The binder covers a patch of strands and loops on a hydrogenase maturation protease from Bacilli, possibly a single domain of the full protein. Greasy side chains line the strands, with acidic residues and a glycine-rich loop nearby. The binder is a nanobody of 112 residues, numbered sequentially along the chain. Every structure and outcome here comes from computed models of the complex, not from measurement.

The target's sequence is: MKCQITETGYLQIPSEIAQRYFATGAVIAILDEHDLLIMPVNYVGAGGLILKYRNAKGDRSVLVSELLPDDVDYGPRTVEWDENALALRIPLYVK

The starting nanobody is: EVQLVESGGGLVQAGGSLRLSCVASGIDIRRHLMAWYRQPPGNERDWVATIFRVYRQYADSVKGRFTVSRDNAKNTLYLQMNSLEPEDTATYYCWDYRNDIWGQGTLVTVSS

Computed backbone of the complex, before any changes:
């Protein structure tokens, strides 16, 4: 599974990932060491963020710039669903 | 079975302090995202603070006054509330994200 980090600090989530894991569109975003975790929640007032639609296909995005360390490059990320955290895990430093 | 039990609520005058506890059983709180919420009388539950590993996040209304922490040996989550205001009057709940489990709540009343 792949996501994108834009140079403007957005995480772009393809429609197939968004439909599978983020149907409500409300998330908690948190930094776990060198990974960004995106956790679906049922309630926006939980201090969470709203995934915005990018197009009619259902691709989504969310501003995460405040969570990103200064040295994180933009570009594609290979992501996975972490069953222990119940979160989408986005590695920030690719190799 | 997973259980969360809050305690430490009570009546306090404005400007005072309280420390709330949430004792967890059936989970290891070191591995879980945990949060404090509050429900003011006649209102919906509002997020207060989140803790996950080394990260803490706070609602703007409590930043600088409230501190979330934990004692891993006691499997207990804390909320230190300083400079309390009447607007902080609410039932306070702890929440475990992974299991979507709430405690029964502890009432905090701040008098003017």
């Amino acid at each position: 599974m792949k996501c994108q980090i834009t140079e403007t600090g957005y995480l772009q989530i393809p429609s197939e990932i968004a439909q599978r894991y983020f149907a409500t569109g409300a998330v908690i975003a948190i930094l776990d060491e060198h990974d960004l975790l995106i956790m679906p929640v049922n309630y926006v007032g939980a201090g969470g963020l709203i995934l915005k639609y990018r197009n009619a296909k259902g691709d989504r995005s969310v501003l995460v710039s405040e969570l990103l360390p200064d040295d994180v490059d933009y570009g594609p990320r290979t992501v996975e669903w972490d069953e222990n955290a119940l979160a989408l895990r986005i590695p920030l430093y690719v190799k | 079975e997973v259980q969360l039990v809050e305690s430490g609520g009570g009546l306090v005058q404005a400007g005072g302090s309280l420390r709330l506890s949430c004792v967890a059983s059936g989970i290891d709180i070191r591995r879980h995202l945990m949060a404090w919420y509050r429900q003011p009388p006649g209102n919906e539950r509002d997020w207060v603070a989140t803790i996950f590993r080394v990260y803490r996040q706070y609602a703007d209304s409590v930043k600088g006054r409230f501190t979330v922490s934990r004692d891993n040996a006691k499997n207990t989550l804390y909320l230190q509330m300083n400079s309390l205001e009447p607007e902080d009057t609410a039932t306070y709940y702890c929440w475990d994200y992974r299991n979507d489990i709430w405690g029964q709540g502890t009432l905090v009343t701040v008098s003017s």

At the start, the binder's CDR1 residue Leu33 rests on the target's Ile28 and Met39. Phe52, Arg53 and Tyr55 of CDR2 cover the target's Ile30 to Asp32, while Tyr97 and Arg98 of CDR3 meet the target around Leu86.

The first mutant, Tyr97Phe, has lower predicted affinity than the starting design. The binder's tyrosine lies against the target's Met39 and Leu86 and hydrogen-bonds to the backbone of Pro40 and Leu86. Phenylalanine keeps the ring but lacks the hydroxyl, and no reliable pose emerges, suggesting that the hydroxyl helps anchor CDR3.

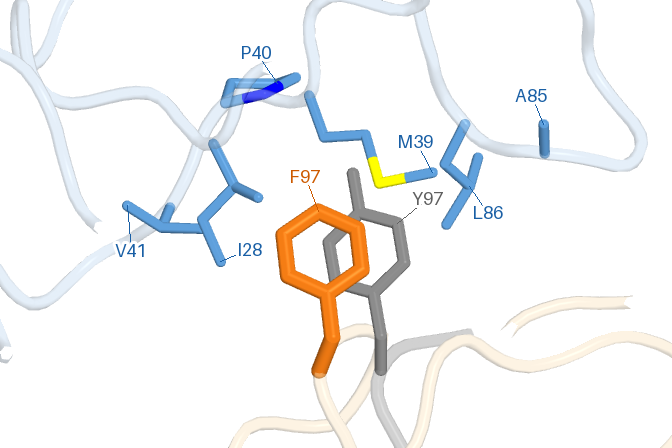
Tyr97Phe beside the target's Met39, Pro40 and Leu86, with the old side chain gray, the new one orange and target residues blue. In every panel, a dashed line is a polar contact in that particular model; the discussion ignores those that don't recur across predictions.

Phe52Val + Tyr97Val also lowers predicted affinity. The binder's Phe52 spans the target's Ile30, Asp32 and Leu37, and a short valine probably cannot reach as far. With the Tyr97 ring gone too, the complex has no trustworthy arrangement, and neither edit can be blamed alone.

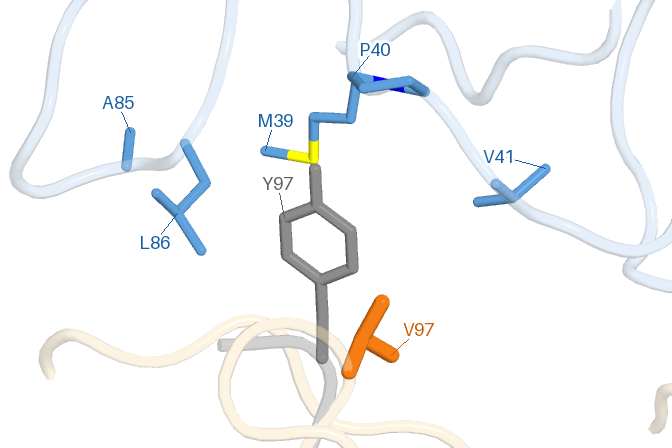
Tyr97Val, laid onto the earlier pose, near the target's Met39, Pro40 and Leu86.

With Phe52His + Arg53Lys, predicted affinity is about unchanged. Histidine meets the same three target residues as phenylalanine, and lysine preserves the salt bridge to the target's Asp32. A flat ring and a positive charge both survive, which may explain the tie. The starting design stays.

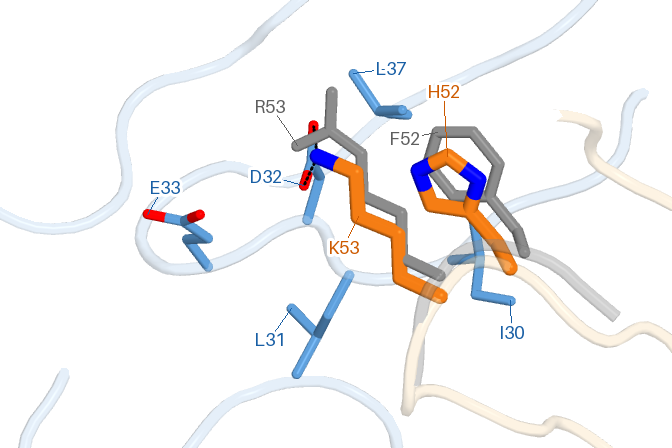
Phe52His + Arg53Lys beside the target's Ile30, Asp32 and Leu37.

Leu33Trp gives lower predicted affinity. The binder's leucine sits on the target's Ile28 and Met39, whereas the tryptophan mutant finds no dependable pose. Its double ring may be too bulky for this spot.

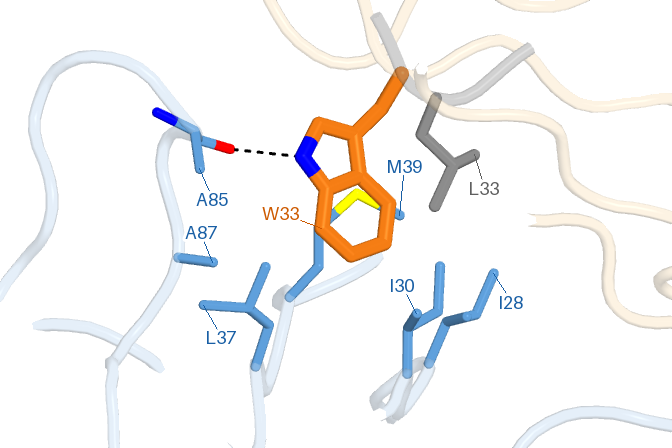
Leu33Trp near the target's Ile28 and Met39.

Predicted affinity is much higher with Phe52Tyr, which becomes the best design so far. The ring still covers the target's Ile30, Asp32 and Leu37. Elsewhere, the binder's Asp46 gains contact with the target's Gly45 and Ala46, including a backbone hydrogen bond, while the binder's Tyr37 and Trp47 leave Ala46 and its Tyr97 loses the bond to Pro40. A hydroxyl could suit this partly polar site, but the contacts do not explain so large a gain.

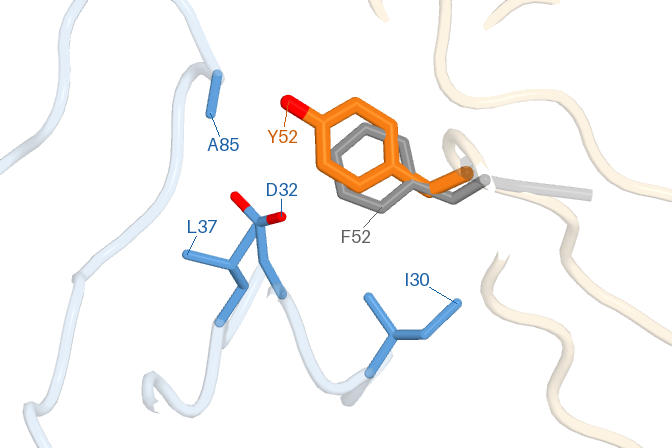
Phe52Tyr among the target's Ile30, Asp32, Leu37 and Ala85.

Val54Ser + Tyr55Phe raises predicted affinity again, and both edits are carried forward. Binder position 54 has no lasting target contact either way. Tyr55 had been touching the target's Ile30 through Glu33, with a hydrogen bond to the Glu33 backbone; phenylalanine has only greasy partners, Ile30, Leu31 and Leu67. The binder's Tyr97 also regains its bond to Pro40, though its Asp46 loses the recent contacts. The credit cannot be divided between the edits.

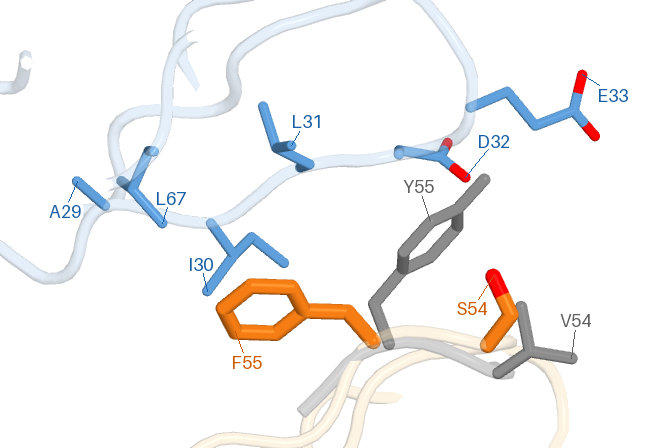
Val54Ser + Tyr55Phe with the target's Ile30, Leu31, Glu33 and Leu67.

For Tyr97Asp + Arg98Glu, predicted affinity is far lower. Aspartate gives up the target's Met39 and Leu86 and settles by Val41 and Asn42. Glutamate loses arginine's hydrogen bonds to the backbone of the target's Glu83 and Asn84 and only grazes Leu86. The binder shifts, and its Tyr52 leaves Asp32 and Leu37. Two negative charges seem a poor match for a greasy patch with an acidic neighbor.

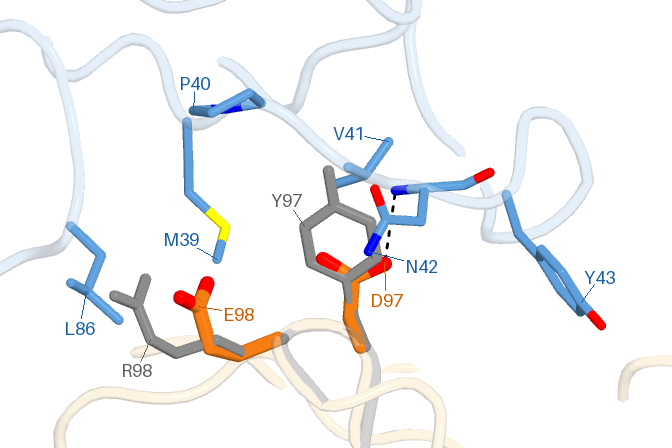
Tyr97Asp + Arg98Glu near the target's Met39, Asn42 and Leu86, with the old binder laid onto the new pose.

Tyr52Lys + Phe55Pro likewise comes out far lower in predicted affinity. Both CDR2 rings that lay on the target's Ile30 are removed, and the model cannot place the binder with confidence. Lysine offers no flat face and proline restricts the backbone, so either could contribute.

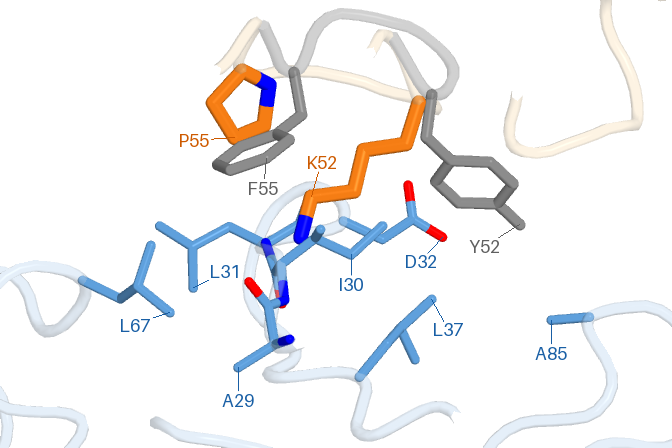
Tyr52Lys + Phe55Pro, laid onto the earlier pose, by the target's Ile30, Leu31 and Leu37.

A large drop in predicted affinity follows Tyr52Thr + Asp100Tyr. The binder's Asp100 only brushed the target's Asn42, whereas Tyr52 covered three target residues. Losing that ring is the likelier cause, but the edits are not separated and no convincing pose remains to inspect.

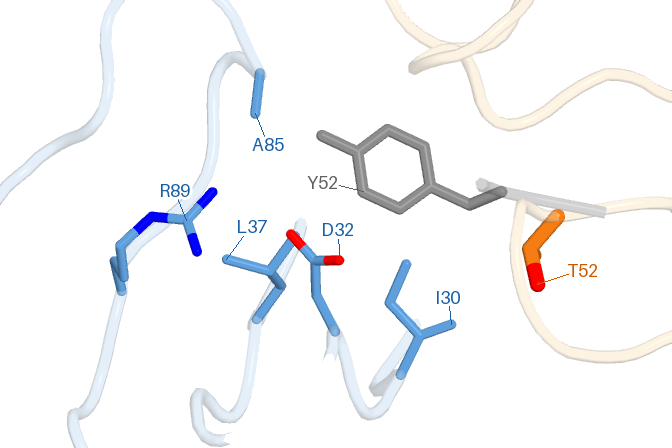
Tyr52Thr near the target's Ile30, Asp32 and Leu37.

Arg53Lys alone leaves predicted affinity essentially level, and it is not kept. The binder's arginine forms salt bridges with the target's Asp32 and Glu33, while lysine holds only the first. The binder's Trp47 also slips off the target's Ala46. Apparently one salt bridge is enough here.

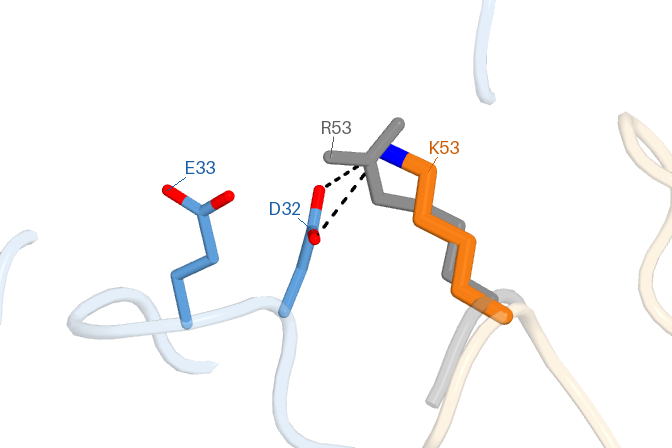
Arg53Lys facing the target's Asp32 and Glu33.

Met34Leu + Phe55Tyr has higher predicted affinity and becomes the best design so far. The restored tyrosine keeps the target's Ile30 and Leu31 but drops Leu67, and binder position 34 has no regular target contact before or after. These contacts do not account for the gain. Since swaps in both directions at position 55 have accompanied improvements, the partner edits may matter, perhaps by shaping the binder's loops.

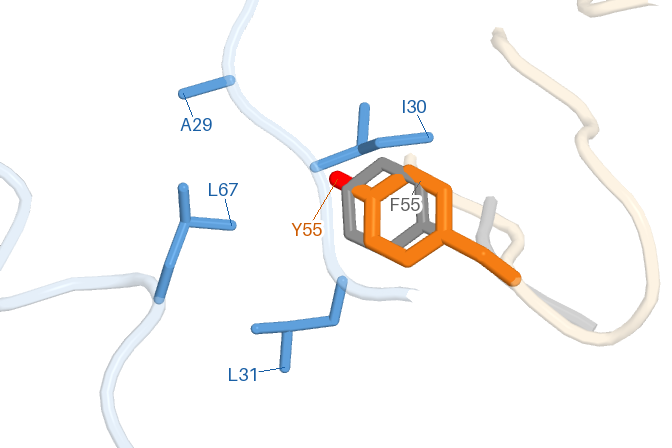
Phe55Tyr beside the target's Ile30, Leu31 and Leu67.

Predicted affinity falls steeply with Tyr97Met + Asp100Ser. Methionine is greasy enough for the target's Met39, Val41 and Leu86, but it cannot reproduce tyrosine's hydrogen bonds to the backbone. The binder's Asp100 had little contact to lose. The pose is left undetermined, as with Tyr97Phe, although both edits may play a part.

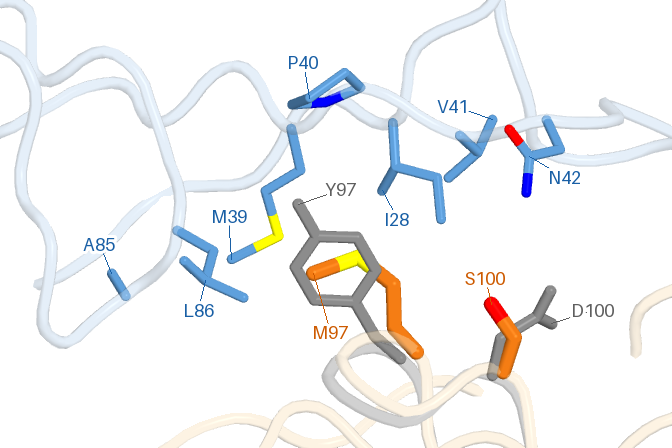
Tyr97Met + Asp100Ser, laid onto the earlier pose, near the target's Met39, Pro40, Asn42 and Leu86.

The mutant Tyr55Ile is much lower in predicted affinity. Isoleucine keeps the target's Ile30 but exchanges Leu31 for Asp32. Meanwhile the binder's Tyr52 loses Asp32, and its Arg53 loses the salt bridge to Glu33. The branched side chain may disturb how its CDR2 neighbors sit.

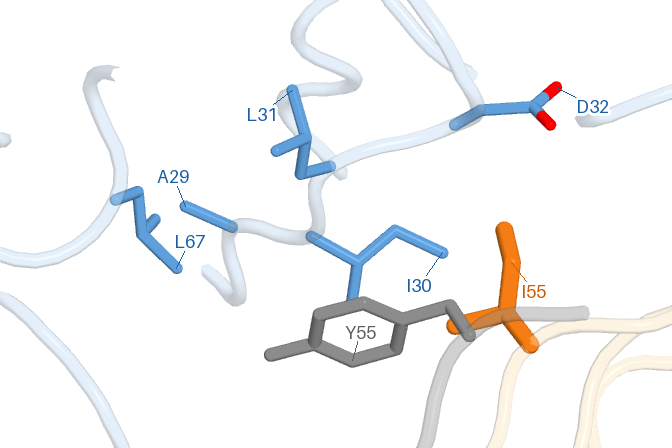
Tyr55Ile near the target's Ile30, Leu31 and Asp32.

Arg98Glu on its own sharply lowers predicted affinity. Glutamate still touches the target's Leu86, but it cannot donate arginine's hydrogen bond to the Asn84 backbone, and the nearby Glu83 may repel it. A new contact between the binder's Trp102 and the target's Tyr43 does not compensate.

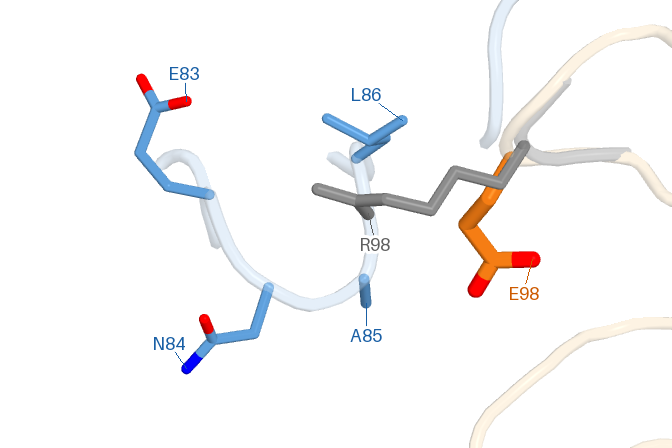
Arg98Glu beside the target's Glu83, Asn84 and Leu86.

Tyr55Gly yields higher predicted affinity and is carried forward. Glycine hardly reaches the target's Ile30 and Leu31, where the ring used to lie, and the binder repositions. Its Leu33 and Tyr52 leave the target's Ile30, and its Trp95 leaves Ile28. In exchange, the binder's Tyr37 meets the target's Tyr43 and hydrogen-bonds to its backbone, and the binder's Asp46 reaches Gly45. Removing the side chain plausibly lets the framework settle against this target loop.

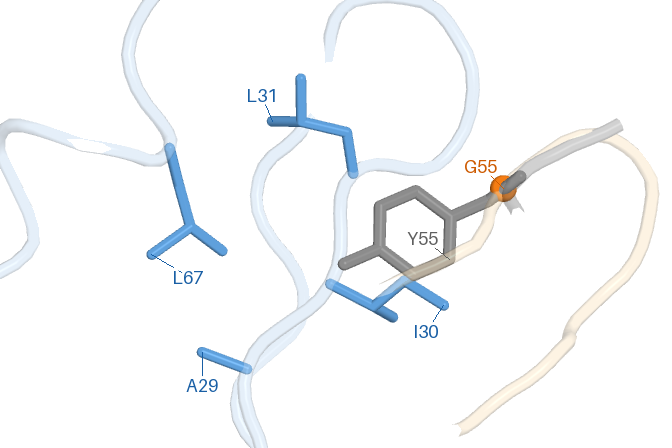
Tyr55Gly next to the target's Ile30, Leu31 and Leu67.

Arg30Ser + Arg56Thr makes no real difference to predicted affinity and is not kept. Binder position 30 has no persistent target contact, and position 56 only skims the target's Ile30 with either side chain. Both appear peripheral.

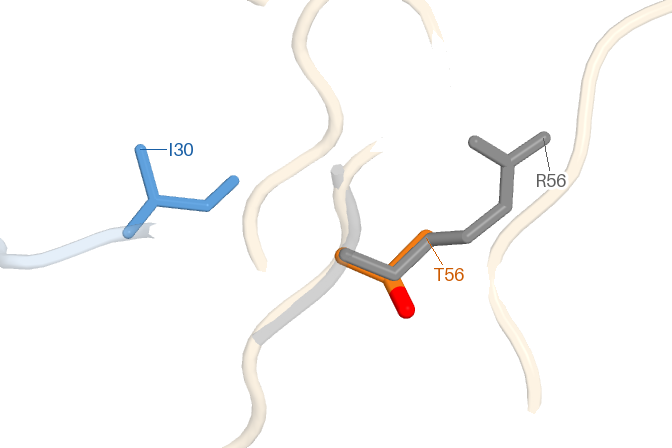
Arg56Thr near the target's Ile30.

With Gly55Leu + Ala59Ser, predicted affinity is far lower. Leucine lies on the target's Ile30, while serine loses alanine's contact with the target's Gly47. The binder's Trp95 returns to Ile28 and its Asp100 bonds to Asn42, but the framework contacts that arrived with glycine disappear. Refilling position 55 may undo that seating, though the serine could share responsibility.

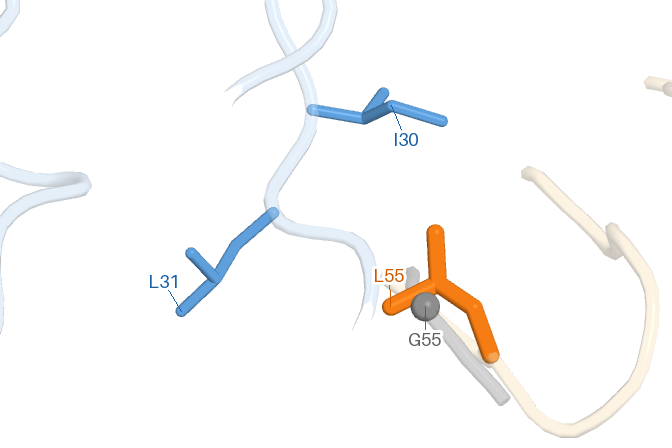
Gly55Leu beside the target's Ile30 and Leu31.

Tyr52Met brings a large fall in predicted affinity. In this pose the binder's tyrosine touches the target's Asp32, Leu37 and Ala85, and methionine keeps only Leu37. The binder's Arg53, Gln57 and Arg98 also lose packing against the target's Asp32, Ile30 and Leu86, respectively. A rigid ring seems to brace the interface in a way that a flexible chain cannot.

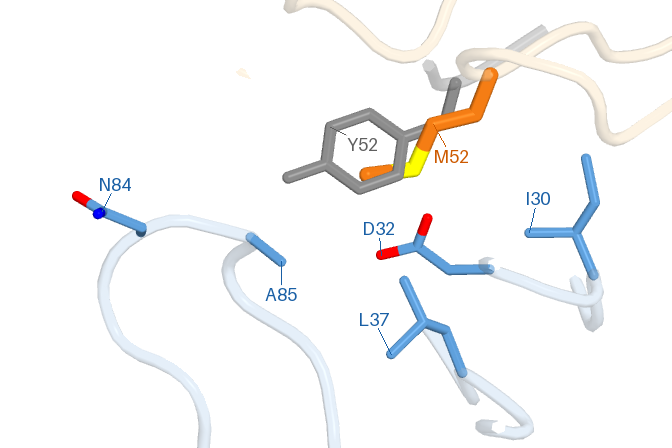
Tyr52Met among the target's Asp32, Leu37 and Ala85.

The best design overall carries Met34Leu + Phe52Tyr + Val54Ser + Tyr55Gly. Its modelled interface is confident, and its predicted affinity is far higher than that of the starting nanobody.

Its sequence is: EVQLVESGGGLVQAGGSLRLSCVASGIDIRRHLLAWYRQPPGNERDWVATIYRSGRQYADSVKGRFTVSRDNAKNTLYLQMNSLEPEDTATYYCWDYRNDIWGQGTLVTVSS

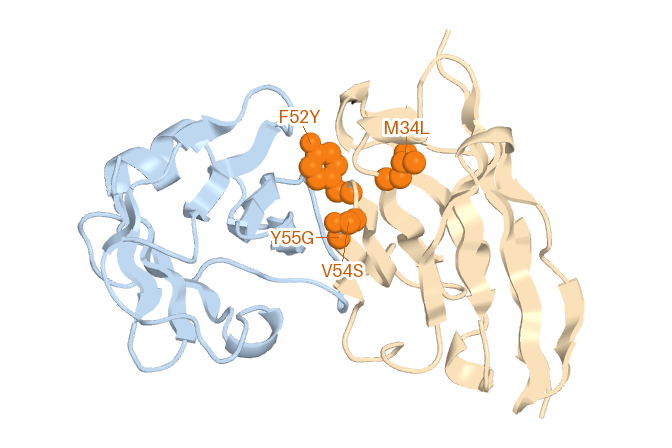
The whole final complex, with the target pale blue, the binder pale orange and the side chains that differ from the start as orange spheres.

On this target, the predictions favor two tyrosines as anchors. Binder position 97 needs a ring over the target's Met39 and Leu86, with a hydroxyl for the backbone beside them. Binder position 52 needs a ring by the target's Asp32 and Leu37, preferably tyrosine, and every mutant without an aromatic residue there fares worse. Next to these, the predictions favor arginine at binder position 98, bonding to the backbone near the target's Asn84, and arginine or lysine at 53, facing the target's Asp32.

Binder position 55 accepts an aromatic ring but does best as glycine, in a pose where the framework's Tyr37 and Asp46 meet the target's loop from Tyr43 to Ala46. The binder's Leu34 and Ser54 are worth keeping, though neither was tested alone. The predictions argue against tryptophan at binder position 33, isoleucine and probably leucine at 55, glutamate at 98, and replacing either anchoring tyrosine.